Client: The target is a DUF427 domain-containing protein from Aurantimonadaceae: MSDERTAQIRERITIEPAPRTVTATFEGATLARSGKALLLKERGHDPVFYLPKEDVEMALMTPTDRHTTCPWKGEARYWSIRDGEKTADNAVWAYDTPHDGVGEIAGHVAFDRRFVEVAETD

The starting nanobody, numbered sequentially along the chain, is: EVQLVESGGGLVQPGGSLRLSCTASGMDFSRAEMGWYRQAPGNQRELAATIYILGRTVYADSVKGRFTISRDKNTVYLQMNSLKPEDTAVYYCHLLTLDEHGGFLSYWGQGTQVTVSS

Computed backbone of the complex, before any changes:
């Protein structure tokens, strides 16, 4: 990727360490608790927490066939969450090979906040 | 194009009740999270209640047991009982959507005033 393209991405997106511990909860079950979360801010959108995969209960998640492409972040792959009878389809995603301008989110996942409570704690 | 229209605010005595409603239009909201936030003068906007797509509800500690959120298709309701002067605020309907690029967008209504005063 060219230096000019990387600069365009960095003008649009900033990534910072989250200042506090971040938790993710699905229907009362803890999916993740991380002191190493990243906060991704994209122009025109709400901020999104990205949590390292090692801090996530991946056993509650099933890979799916969904793939999407973001011009700024790269190609996303998805998981569904299952907790007993409750399922949230494609509610977790990762950019495993993100574009150079957002390389920090490699190895991290984000959660669909329409199903998953994502909160900062002290 | 997304529009959120709140109603149901007003002036009420302490201990009274109000029911807020908010109707969303402009897209398919079957996969949207909806909720209510409130903002008192001089304070930041805070969550009062939310209802997730699968029906789980979450409430601020300050309103638990007194407020009930419910949803019927594209309309969200907030039943507010045992109202206190501290509940005086502008109440905003909130809708959260996800785009195809992992981006979240919040939409807000214009707000409806709730005043609890003797």

Consultant: Every structure and binding verdict here comes from computation, not experiment.

Client: Does Gly102Met/Phe104Trp compromise binding relative to the starting sequence?

Consultant: Yes, predicted binding falls sharply. In the binder's CDR3, Gly102 only grazes the target's Val48, Trp93 and Tyr95, while Phe104 nestles against target residues Val48, Trp93, Asp112 and Arg113. The variant yields no reliable bound structure. Both mutations add bulk, so crowding is plausible, but neither can be blamed individually.

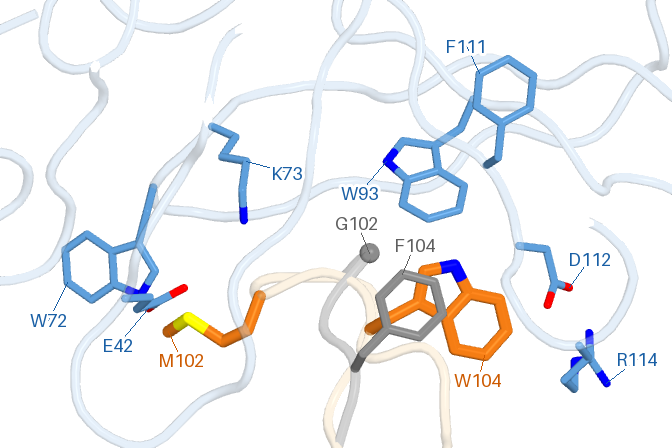
Gly102Met/Phe104Trp near target Trp93, Phe111 and Asp112, with old side chains gray, new ones orange and target residues blue. The close-ups each come from a single predicted structure, whose polar contacts are dashed; the text follows the consensus of the predictions, so the two can differ.

Client: Is Ile53Trp bad news for binding?

Consultant: Yes, binding is predicted to suffer badly. Ile53, in CDR2, rests against the target's Arg114 and Phe115, and its backbone hydrogen-bonds to that of Arg114. With tryptophan, the binder cannot be placed with confidence. The large ring may not fit where the backbones approach so closely.

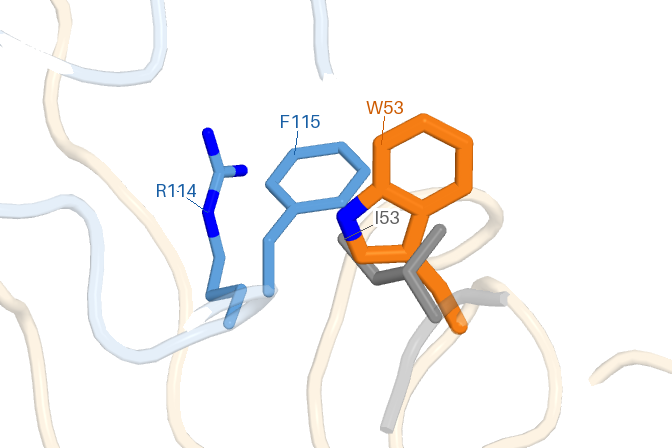
Ile53Trp overlaid on the parent's pose, beside target Arg114 and Phe115.

Client: What does Leu98Phe do to binding?

Consultant: It greatly weakens predicted binding. Leu98, in CDR3, lies against the target's Trp93 and Asp112, and no dependable complex emerges with phenylalanine. The side chain stays hydrophobic, so the likely trouble is the size and rigidity of the ring.

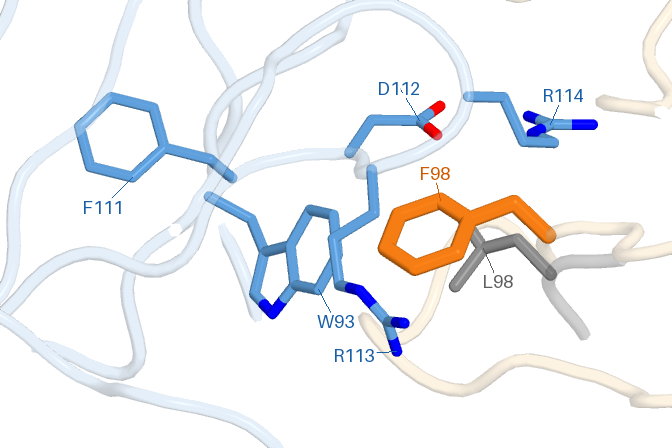
Leu98Phe overlaid on the parent's pose, near target Trp93, Asp112 and Arg114.

Client: Is the Arg56Ala variant worse at binding the target than the parent sequence?

Consultant: No, it is predicted to be better, and it becomes the parent sequence. Arg56, in CDR2, touches the target's Glu27 without forming a salt bridge, and alanine keeps that contact. The long, charged side chain seems dispensable here, though the contacts don't explain the gain.

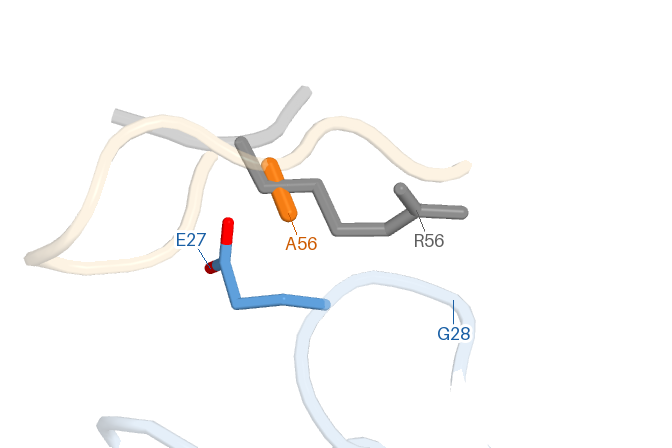
Arg56Ala beside target Glu27 and Gly28.

Client: How would binding shift if the binder took on Phe104Leu?

Consultant: It would likely weaken a great deal. Leucine keeps the backbone hydrogen bond to the target's Asp46 and still meets Val48 and Arg113, but it no longer reaches Trp93 or Asp112. The binder's Leu98 also loses target Arg114, and its Glu100 loses a backbone hydrogen bond to target Thr68. Phenylalanine's broad ring apparently spans a site that leucine cannot fill.

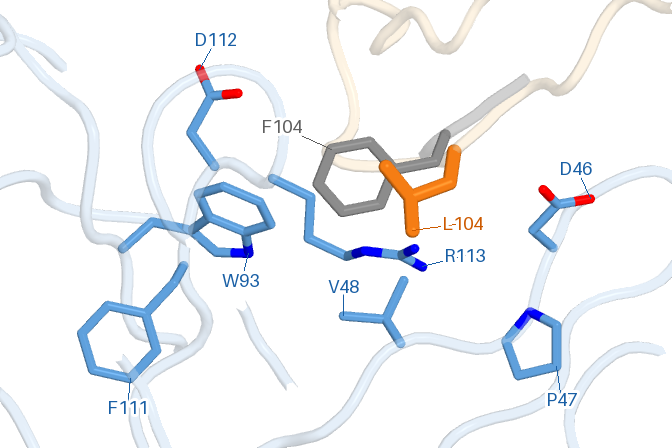
Phe104Leu among target Asp46, Val48, Trp93, Asp112 and Arg113.

Client: Does Leu98Asn compromise binding relative to the parent sequence?

Consultant: Yes, severely, according to the prediction. In this parent, Leu98 touches the target's Trp93, Asp112 and Arg114. Asparagine hydrogen-bonds to Asp112 and stays against Arg114, but gives up Trp93, and the binder's Glu100 loses its bond to target Thr68. A new polar bond seems a poor trade for hydrophobic contact with the tryptophan.

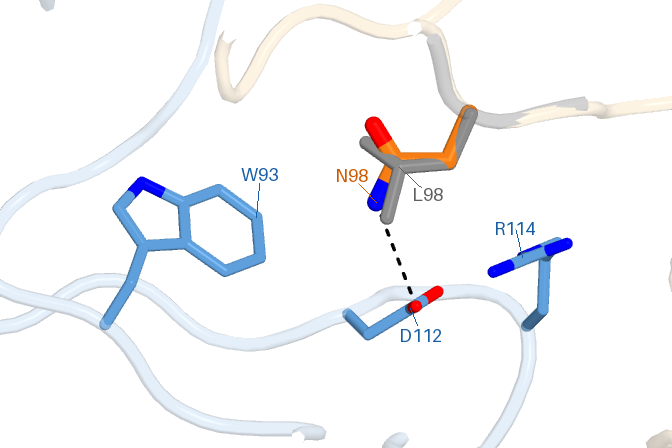
Leu98Asn near target Trp93, Asp112 and Arg114.

Client: Is Gly55Ser bad news for binding?

Consultant: Yes, predicted binding suffers. Gly55, in CDR2, just brushes the target's Glu27. Serine makes no consistent contact, and the binder's neighboring Ala56 loses Glu27 too. Glycine can adopt backbone angles that other residues resist, so serine may reshape the loop.

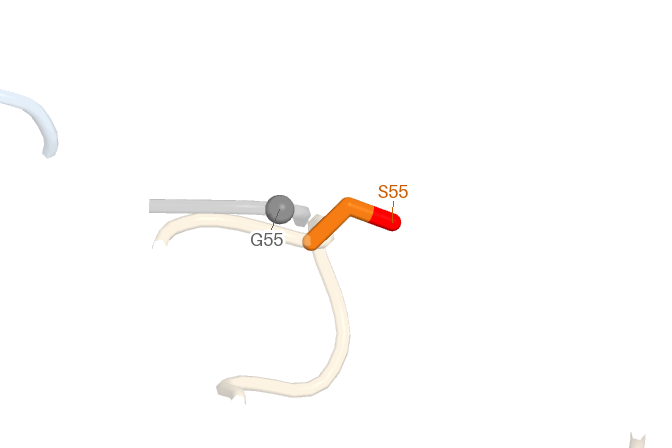
Gly55Ser, with no target residue close enough to be drawn.

Client: What does Gly103Thr do to binding?

Consultant: It weakens binding substantially in the model. Gly103, in CDR3, skims the target's His45. Threonine presses more fully against that histidine, but the binder's Asp99 loses its hydrogen bond to it. The branched side chain may be disturbing a more valuable interaction than the one it adds.

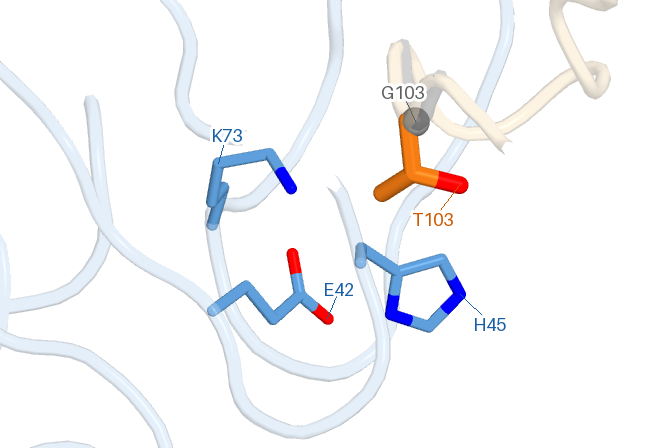
Gly103Thr near target Glu42, His45 and Lys73.

Client: Is the Leu98Trp variant worse at binding than the parent sequence?

Consultant: Yes, it is predicted to be far worse. Leucine's place against the target's Trp93, Asp112 and Arg114 gives way to no trustworthy binding arrangement. Together with phenylalanine and asparagine, this suggests a site that needs a nonpolar side chain but has little room for a ring.

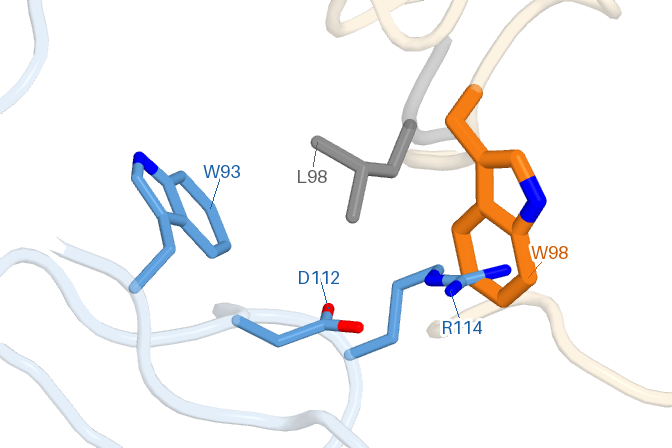
Leu98Trp overlaid on the parent's pose, near target Trp93, Asp112 and Arg114.

Client: How would binding shift with Gly102Leu?

Consultant: It would probably strengthen greatly, so this variant becomes the parent sequence. Where glycine hardly reaches the target, leucine settles against its Tyr78, Trp93 and Tyr95. Covering that aromatic patch appears to outweigh the losses: binder Leu98 leaves target Asp112, and binder Glu100 and His101 lose backbone hydrogen bonds to target Thr68 and Tyr95, respectively. So position 102 can take a side chain, though the earlier methionine, paired with Phe104Trp, can't be judged on its own.

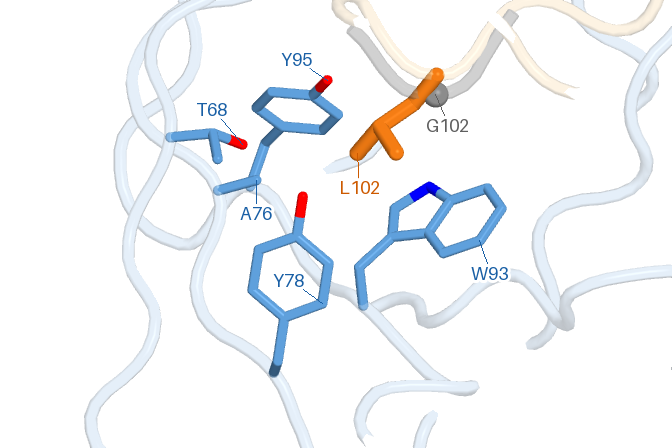
Gly102Leu beside target Tyr78, Trp93 and Tyr95.

Client: Does Phe104Lys compromise binding relative to this parent sequence?

Consultant: Yes, the predicted loss is large. Phenylalanine sits against the target's Val48, Trp93, Asp112 and Arg113, whereas the lysine variant finds no convincing bound position. A narrow, positively charged chain is probably ill suited to a partly hydrophobic site bordered by arginine.

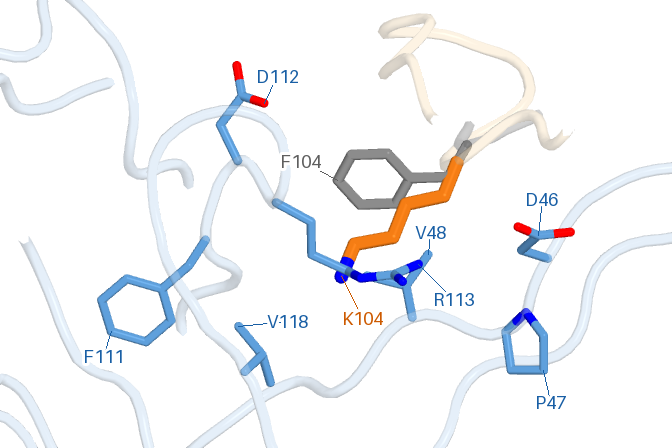
Phe104Lys overlaid on the parent's pose, near target Asp46, Val48, Asp112 and Arg113.

Client: Is Glu33Leu/Ala56Arg bad news for binding?

Consultant: No, good news: predicted binding rises, and the pair enters the parent sequence. In CDR1, Leu33 lies against the target's Arg114 as glutamate did, while the restored Arg56 touches target Glu27 as alanine did. Binder Tyr52 and Val58 lose contact with target Val116 and Glu117, respectively. Leucine may suit the hydrocarbon stretch of Arg114, and alanine was earlier favored over arginine at 56, which makes Leu33 a tempting explanation. However, no variant isolates it, and the contacts don't account for the gain.

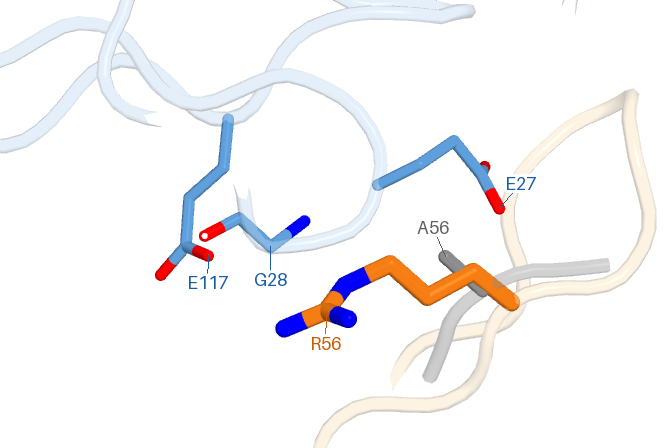
Glu33Leu/Ala56Arg, with target Glu27, Gly28 and Glu117 drawn.

Client: What does His101Phe do to binding?

Consultant: Nothing notable; predicted binding holds steady, and the parent keeps histidine. Both rings lie against the target's Cys70 and Pro71, and both residues bond through their backbone to target Lys73. Phenylalanine gives up the hydrogen bond to the backbone of target Thr69, so either that bond matters little or the more hydrophobic ring compensates.

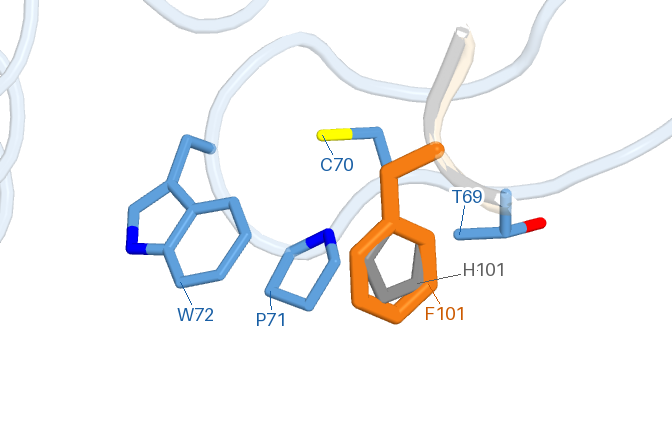
His101Phe beside target Thr69, Cys70, Pro71 and Trp72.

Client: Is the Tyr52Asp/Gly103Asn variant worse at binding than the parent sequence?

Consultant: Yes, it is predicted to be worse. Tyr52, in CDR2, touches the target's Phe115 and Glu117, but aspartate keeps only Phe115. Binder Ile53 loses its backbone bond and contact with target Arg114, and binder Leu54 leaves target Phe26.

There are gains too. Asn103 rests on the target's His45 and hydrogen-bonds to its Glu42 and Lys73, binder Arg56 forms a salt bridge with target Glu27, and binder Ser106 adds a backbone bond to target Asp46. The loosening of CDR2 may outweigh all that, though the mutations' effects can't be separated.

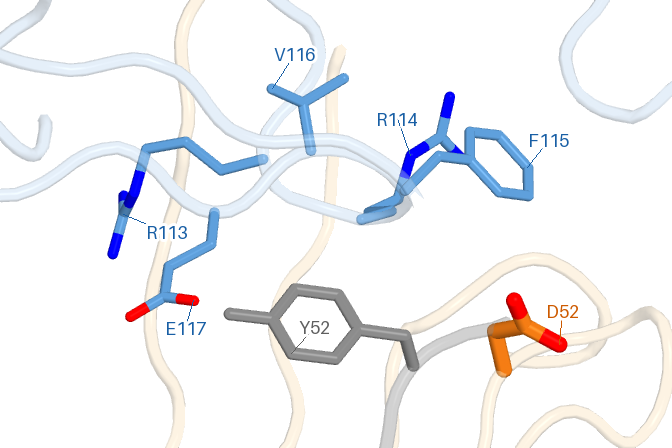
Tyr52Asp, from the Tyr52Asp/Gly103Asn variant, near target Arg114, Phe115 and Glu117.

Client: How would binding shift if the binder took on Leu102Ile?

Consultant: It would likely weaken markedly. Isoleucine keeps the target's Tyr78 and Trp93 but misses Tyr95. Binder His101 loses its contact with target Cys70 and its backbone bond to Lys73, although binder Phe104 gains contact with target Asp46. Isoleucine matches leucine in size but branches closer to the backbone, which may limit its reach and shift the loop.

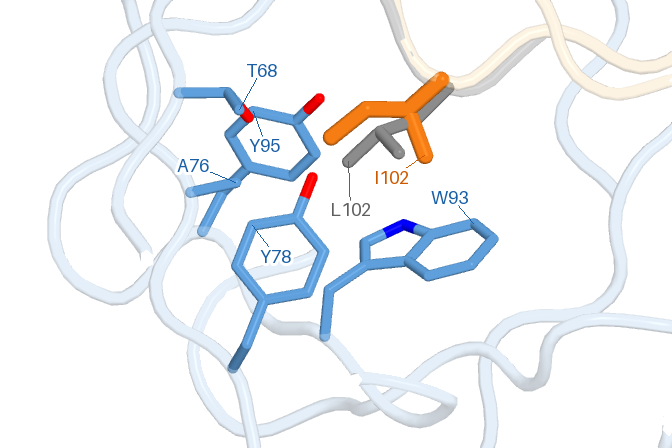
Leu102Ile beside target Tyr78, Trp93 and Tyr95.

Client: Does Phe104Lys compromise binding now that the parent carries Leu33 and Arg56?

Consultant: Yes, predicted binding again drops steeply. This time a complex is modelled. Lysine keeps the backbone bond to the target's Asp46, leans on that residue and hydrogen-bonds to the backbone of Pro47. But it abandons Val48, Trp93 and Asp112, and brings its positive charge close to Arg113. Binder Leu98 trades target Arg114 for Asp112, and binder Leu102 loses target Tyr95. Lost aromatic packing and charge repulsion probably both contribute.

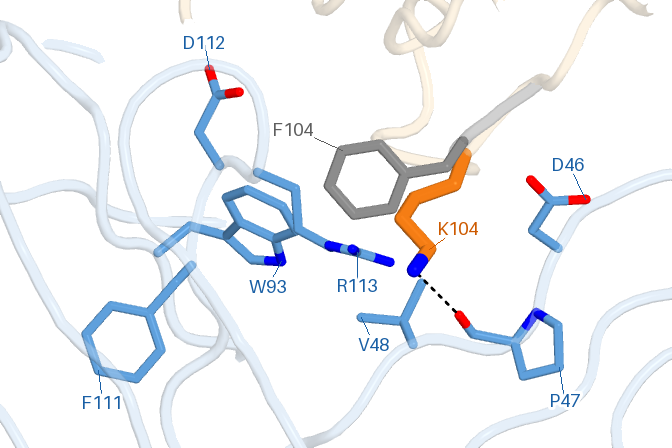
Phe104Lys among target Asp46, Pro47, Val48, Trp93 and Arg113.

Client: Which design comes out best overall?

Consultant: The one carrying Glu33Leu and Gly102Leu, with position 56 back at arginine. It is predicted to bind far better than the starting nanobody, with a confidently modelled interface.

Its sequence is: EVQLVESGGGLVQPGGSLRLSCTASGMDFSRALMGWYRQAPGNQRELAATIYILGRTVYADSVKGRFTISRDKNTVYLQMNSLKPEDTAVYYCHLLTLDEHLGFLSYWGQGTQVTVSS

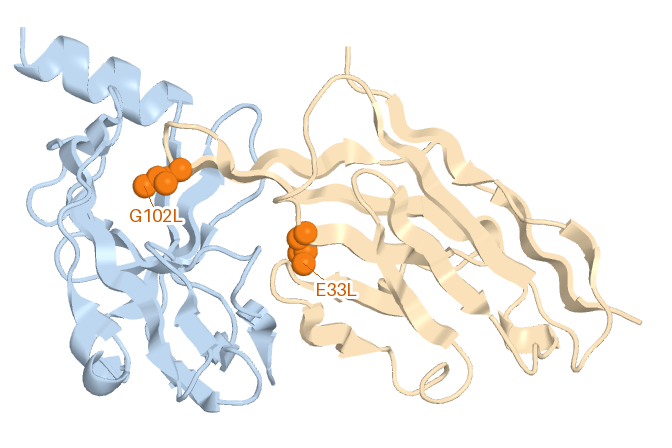
The final complex, with the target pale blue, the binder pale orange and side chains that differ from the start as orange spheres.

Client: So what does this target want from a binder?

Consultant: The predictions favor closely fitted hydrophobic side chains in CDR3, gathered around the target's Trp93. Leucine at binder position 102 gives the clearest gain, covering target Tyr78 and Tyr95 as well. Position 104 favors phenylalanine, which stretches from target Val48 to Trp93 and Arg113, and position 98 favors leucine. Position 101 accepts either histidine or phenylalanine against target Cys70 and Pro71. Binder Asp99 and Ser106 supply hydrogen bonds to target His45 and Asp46.

The other patch centers on the target's Arg114 and Phe115. There the best model keeps the binder's Tyr52, Ile53 and Leu54, including the backbone bond from Ile53, and has Leu33 against Arg114. Position 56 appears to need no particular charge.

The predictions argue against aromatic rings or asparagine at 98, tryptophan at 53, isoleucine at 102, and leucine or lysine at 104. They also favor leaving the glycines at 55 and 103 in place. Above all, they discourage trading well-fitted nonpolar packing for extra hydrogen bonds.